Side-chain substitutions in a minibinder for a stress-response A/B barrel protein

The target is a stress-response A/B barrel domain-containing protein.

Target sequence: MHVHCVLVKLHDHTKIDVCRDLMKSMHGRIDDMIDLRVDVNNLDGGYSCDLSLTTTWPDLAAYQRYTTDPVHLEVRAHVLELMADAMTVDYFLDPLDAPAGER

Starting binder sequence: SRLARAEAVAIEVFIKYAAQGFSEENFERALAELIRLNRERGLGFSDDELRAMLREIWDRSKEKADKF

Backbone model:
Amino acid sequence: MHVHCVLVKLHDHTKIDVCRDLMKSMHGRIDDMIDLRVDVNNLDGGYSCDLSLTTTWPDLAAYQRYTTDPVHLEVRAHVLELMADAMTVDYFLDPLDAPAGER
Amino acid sequence: SRLARAEAVAIEVFIKYAAQGFSEENFERALAELIRLNRERGLGFSDDELRAMLREIWDRSKEKADKF
């Protein structure tokens, strides 16, 4: 499996719930997406981001198709307007190492 | 304010066309619509002002587009 994880800082922290709802709106609308998580930061720190987005895919090719999907691109345009900065990590996850029902 | 309304329209137009890709062709299509909406809604901005407004949103977002 391929995982794409994004840590997001917003221009305006009062928009966290708006941004979370935008990201979550992709749920059930993107082909081959195994899992979508959007989680909000709960600690106040000078190094903290505001949200994380984690998407899980069967393989890299499925993730690559997502990057040009019209639903993704529309949500991305909304999120980019709110986003001050982001950091990403992409990694390969072996399904055999993942606990059952962990998703 | 008049500026806040124009910025909101620019964001709306940005979203519509950036969703189609961050090409310069799409930027010019977005700008043409922003100019038309400025005229139709009587926002009162020049074409150069609208271009600068949209360019700022577009370039900042394009720089971060691959992160999401």
């Amino acid at each position: 499996m391929h995982v794409h994880c994004v840590l997001v800082k917003l221009h305006d922290h009062t928009k966290i719930d708006v941004c979370r709802d935008l990201m979550k709106s992709m749920h059930g609308r993107i082909d081959d997406m195994i899992d979508l998580r959007v989680d909000v930061n709960n600690l106040d720190g000078g190094y903290s981001c505001d949200l994380s987005l984690t998407t899980t895919w069967p393989d890299l090719a499925a993730y690559q198709r997502y990057t040009t999907d019209p639903v993704h691109l529309e949500v991305r345009a909304h999120v980019l307007e709110l986003m001050a900065d982001a950091m990403t990590v992409d990694y390969f996850l072996d399904p055999l190492d993942a606990p059952a029902g962990e998703r | 304010s008049r500026l806040a309304r124009a910025e909101a329209v620019a964001i709306e137009v940005f979203i519509k066309y950036a969703a189609q890709g961050f090409s310069e062709e799409n930027f010019e299509r977005a700008l043409a619509e922003l100019i038309r909406l400025n005229r139709e809604r009587g926002l009162g901005f020049s074409d150069d002002e609208l271009r600068a407004m949209l360019r700022e949103i577009w370039d900042r977002s394009k720089e971060k587009a691959d992160k999401f």

All structures and binding effects described here are computed and would have to be checked by experiment.

The first mutant, A65E/F68Q, is expected to be a weaker binder than the starting design. The binder's terminal F68 originally rests against a largely hydrophobic patch that includes target M23, L53 and V79, while the backbone of its A65, in helix 3, hydrogen-bonds to target R76. The mutant has no reliable placement. Polar glutamine probably suits that patch poorly, but either substitution could be responsible.

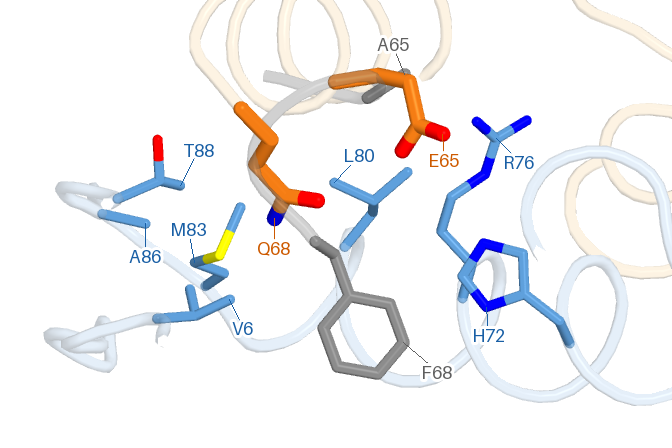
A65E/F68Q laid onto the earlier pose near target H72, R76, L80 and M83, with old side chains gray, new ones orange and target residues blue. These views use one predicted model apiece and draw its polar contacts as dashes; a bond that most other predictions lack is treated as absent in the text.

K64L, in helix 3, is predicted to be advantageous. The lysine lies against target M83 and hydrogen-bonds to its backbone. Leucine gives up that bond but touches both M83 and D85, and binder F14 and R60 gain contacts with target E81 and H11. A nonpolar side chain beside methionine appears to be worth more than the hydrogen bond. This mutant becomes the incumbent, the best design so far and the basis for further substitutions.

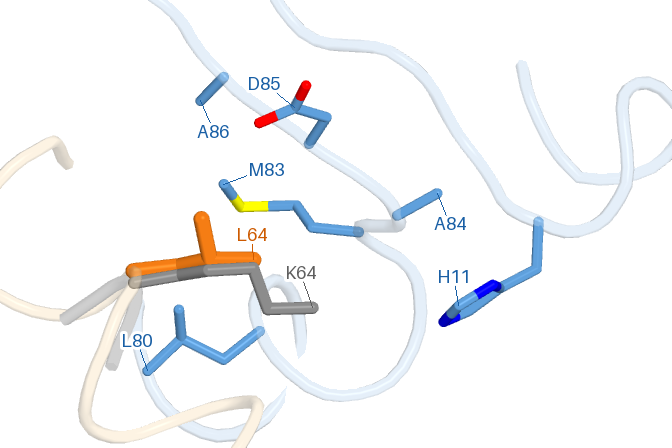
K64L beside target M83 and D85.

A18E/R60K is predicted to be severely damaging. In the incumbent, A18 of helix 1 grazes target A77, and R60 of helix 3 hydrogen-bonds to target H11. The mutant's position is uncertain. Glutamate may crowd the helix contact, or lysine may fail to reproduce arginine's bonding geometry.

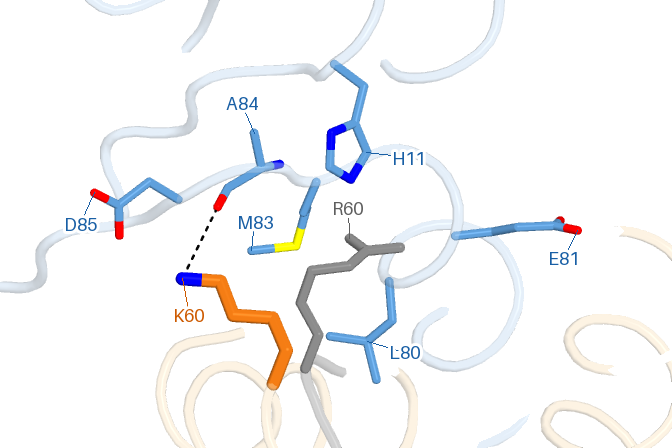
R60K near target H11 and M83.

With F68L, the design is expected to be a stronger binder. Leucine leaves phenylalanine's contacts with target M23, M26, L53, H72 and V75, keeps R76 and V79, and adds L80 and M83. Binder A65 also meets target L80, although R60 loses its hold on target H11. The smaller side chain may let the end of the binder settle closer to the target helix. The incumbent now carries K64L/F68L.

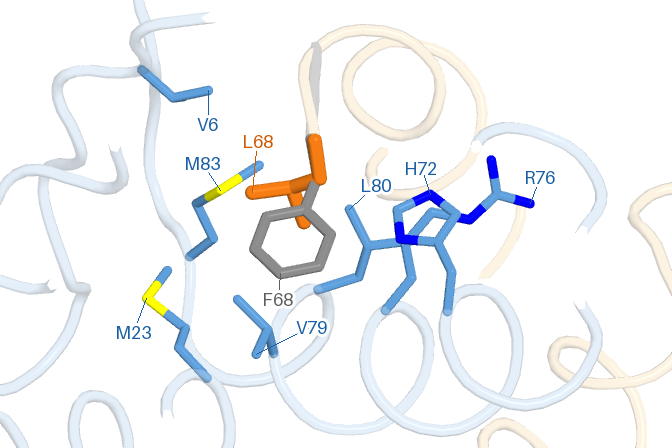
F68L among target M23, R76, V79, L80 and M83.

L64I/L68W is expected to be a much weaker binder. It replaces both leucines that touch target M83, and no dependable binding arrangement emerges. Isoleucine branches close to the backbone and tryptophan is far bulkier than leucine, so either could spoil the fit despite being hydrophobic.

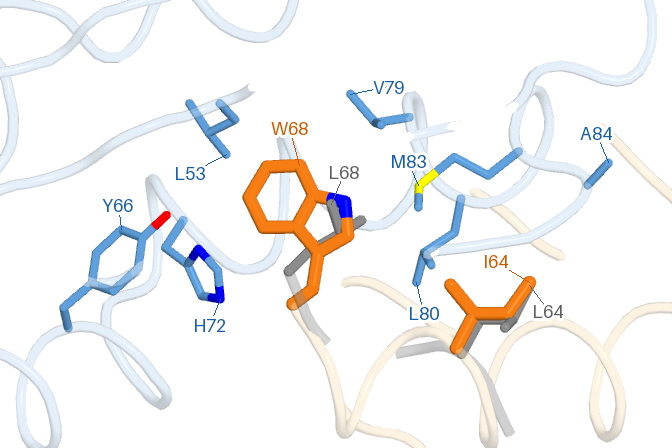
L64I/L68W near target Y66, V79, L80 and M83.

R60E is predicted to be damaging. The binder's arginine only brushes target H11 at this stage, and glutamate makes similarly faint contact with H11 and M83. These contacts explain little, but a negative charge may be unwelcome near the target's acidic E81 and D85.

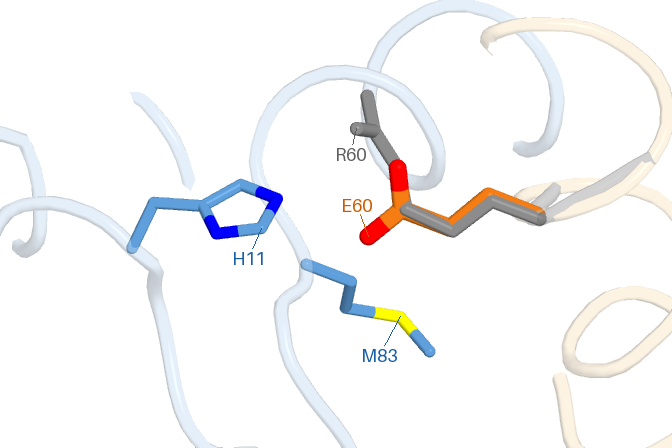
R60E near target H11 and M83.

F45M is predicted to be tolerated, with no clear gain, and is not kept. Neither side chain at this binder loop position touches the target consistently. Binder R60 regains contact with target H11 and the L68 backbone bonds to target Y66, without shifting the outcome.

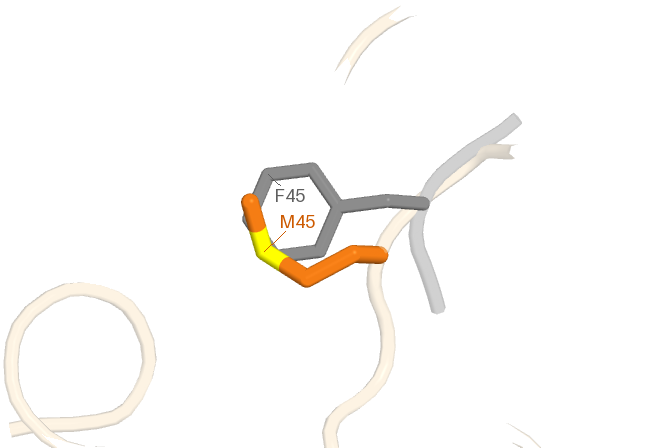
F45M, with no target residue close enough to draw.

For F22Q, the prediction is a much weaker binder. F22, in the loop after the binder's helix 1, covers target L80, and with glutamine the complex cannot be modelled with confidence. This single substitution suggests that hydrophobic cover for L80 is important.

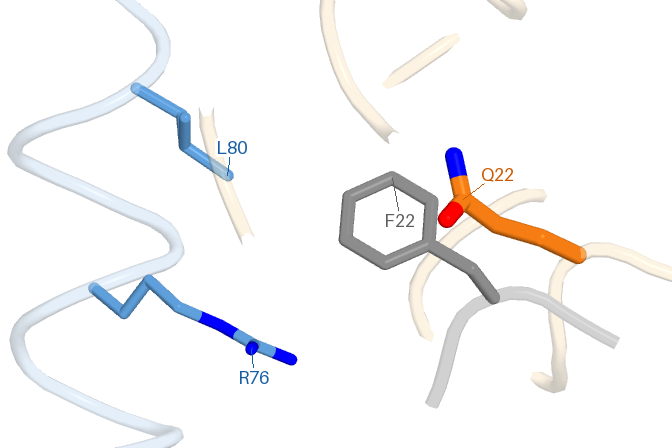
F22Q beside target R76 and L80.

A19L/K67F is predicted to be highly damaging. Binder A19 sits lightly against target L73, E74 and A77. K67, at the end of helix 3, forms a salt bridge with target D85, hydrogen-bonds to H4 and the A86 backbone, and lies along A86 and T88. The mutant finds no convincing orientation. Phenylalanine cannot supply lysine's polar interactions, though crowding by leucine could also contribute.

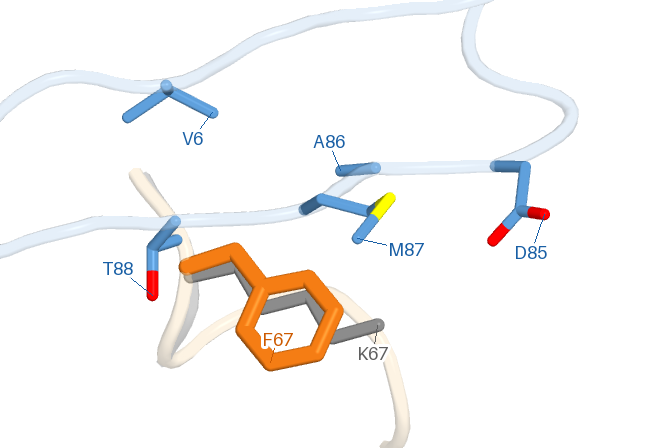
K67F near target D85, A86 and T88.

R60Q/S61Q is expected to be a far weaker binder. Q60 loses the faint contact with target H11, while Q61 touches target L80 as serine does. In helix 1, binder I11 and F14 lose target E81, and I15 loses A77. The larger residue at 61 may wedge that helix away, but the substitutions are not tested separately.

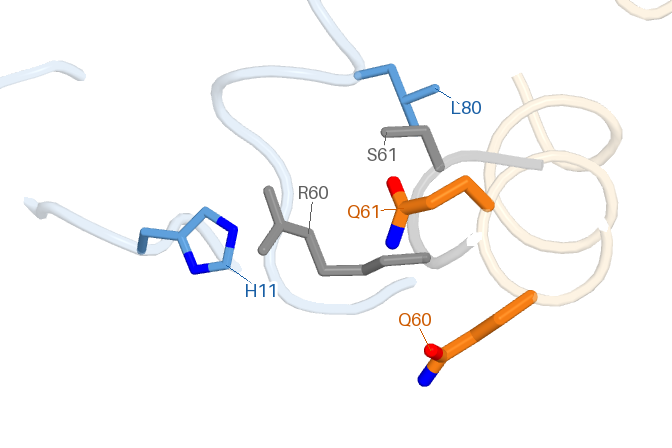
R60Q/S61Q near target H11 and L80.

I57L/K67L is predicted to be strongly damaging. I57, in the binder's helix 3, has no regular partner on the target, whereas K67 has its polar links to the target strand at D85 and A86. No trustworthy placement is found. Losing the lysine is a plausible cause, although this pair cannot establish it.

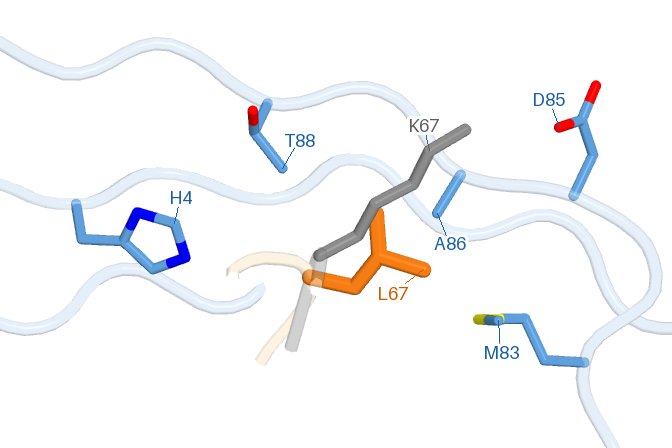
K67L near target H4, D85, A86 and T88.

A65E alone is expected to give a much weaker binder. The backbone hydrogen bond to target R76 survives, but alanine's close packing against R76 and L80 disappears. Although glutamate might seem a natural partner for arginine, no salt bridge appears. The position seems to need a small side chain that lets the helices approach.

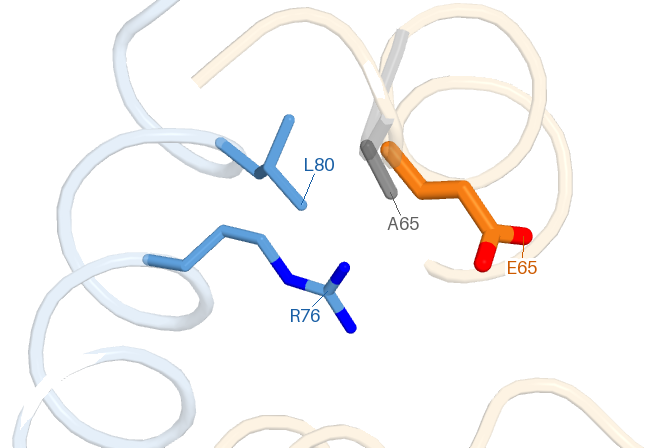
A65E beside target R76 and L80.

L64Y/A65Q is predicted to be very damaging. The incumbent's L64 rests on target M83 and D85 and its A65 on R76 and L80, but the mutant's contacts cannot be assigned reliably. Enlarging adjacent residues may overfill this part of the interface.

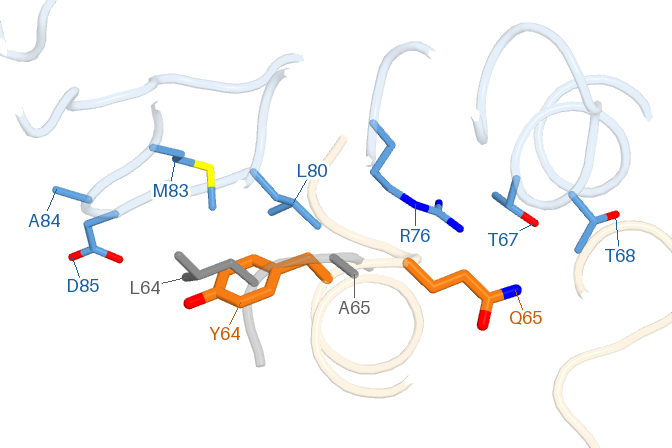
L64Y/A65Q near target R76, L80, M83 and D85.

F45M/I57L is predicted to be advantageous. Binder M45 stays clear of the target, but L57 reaches target E81, which isoleucine does not steadily touch, and binder R60 again lies against target H11. Because F45M alone is neutral, I57L is the likelier source of the gain, perhaps through contact with the nonpolar stem of the glutamate. Both substitutions join the incumbent.

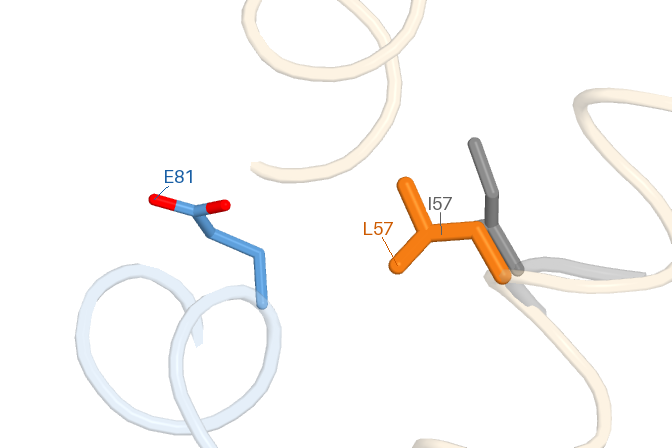
I57L beside target E81.

A8E is predicted to be tolerated but offers no advantage, so the incumbent stands. This position in the binder's helix 1 has no lasting target contact with either residue. A bond from the binder's L68 backbone to target Y66 appears without evident benefit.

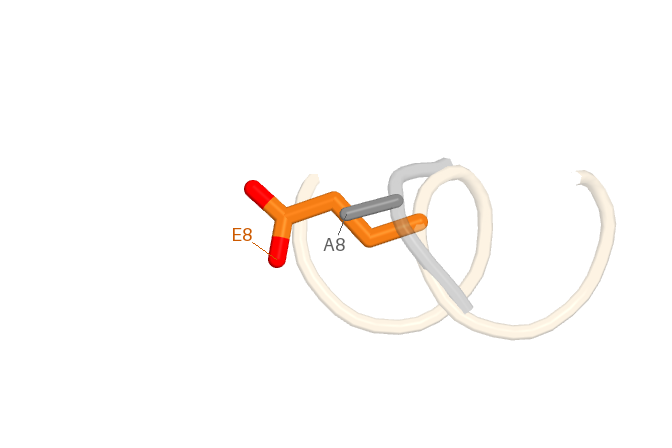
A8E, with no target residue within drawing range.

F14R/L64I is expected to be a far weaker binder. F14, in the binder's helix 1, covers target L80 and E81, and L64 covers M83 and D85. The mutant has no well-defined binding mode. Any attraction between arginine and E81 evidently fails to compensate, and either the lost ring or the altered branching could be at fault.

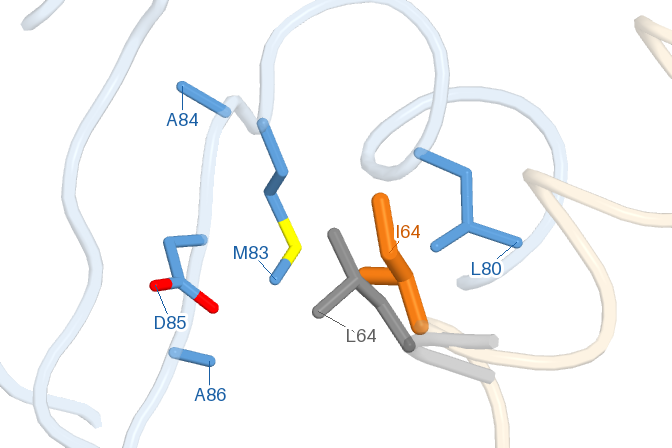
L64I near target L80, M83 and D85.

I15V/L64F is predicted to be severely damaging, and the binder shifts on the target. I15 in helix 1 touches target A77 and H78, whereas V15 meets P70, L73 and E74. F64 keeps target M83 and trades D85 for R76, L80 and A86. Binder I11 and F14 leave target E81, and F22 leaves L80. The new contacts apparently cannot make up for the old alignment, though which substitution drives the move is unresolved.

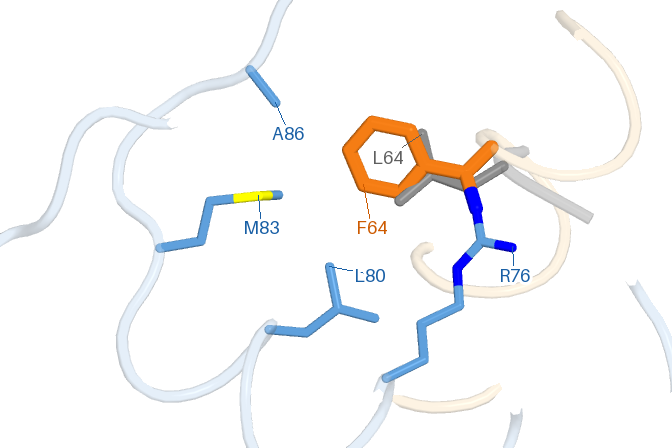
L64F near target R76, L80, M83 and A86, with the old binder laid onto the new pose.

R51E/E63K is expected to be a stronger binder and becomes the incumbent. Neither helix 3 position steadily touches the target before or after. Binder A65 loses its packing on target R76 and K67 its salt bridge with D85, so the contacts do not explain the gain. An effect on the binder's own charge distribution is possible.

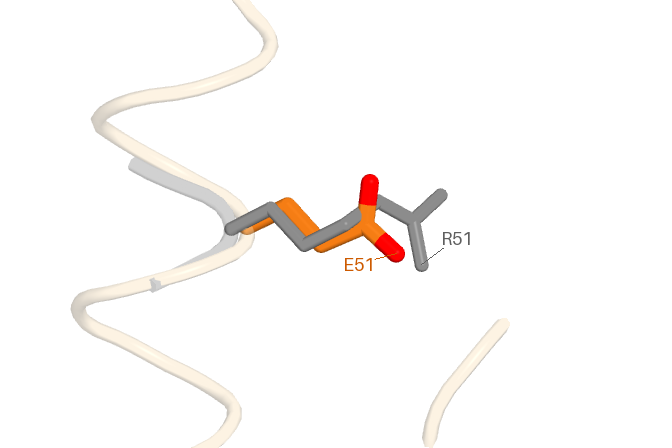
R51E, with no target residue near enough to show.

The best design overall therefore carries F45M/R51E/I57L/E63K/K64L/F68L. It has a confidently modelled interface and is expected to be a much stronger binder than the starting design.

Final binder sequence: SRLARAEAVAIEVFIKYAAQGFSEENFERALAELIRLNRERGLGMSDDELEAMLRELWDRSKKLADKL

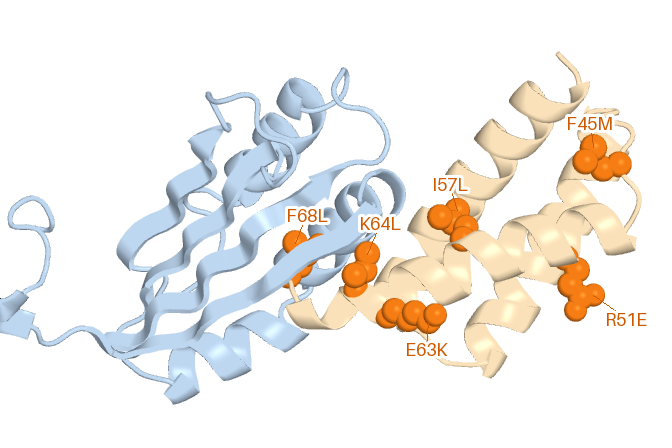
The final complex, with the target pale blue, the binder pale orange and side chains that differ from the start as orange spheres.

For this target, the predictions favor hydrophobic cover over the stretch from R76 to M83. Binder F14 and F22 lie on target L80, I11, F14 and L57 on E81, and I15 on A77 and H78. Leucine is the preferred residue among those tried at binder positions 64 and 68, flanking target M83. Small residues at 65 and probably 61 seem to permit close approach. Polar contacts complete the interface: binder R60 bonds to target H11, K67 to H4 and A86, and the backbones of A65 and L68 to R76 and Y66. The K67 salt bridge with target D85 appears dispensable.

The clearest substitutions to avoid in the binder are glutamine at 22 and glutamate at 60 or 65. The predictions also disfavor isoleucine or aromatic residues at 64, glutamine or tryptophan at 68, and hydrophobic replacements for K67, although that evidence comes only from double mutants.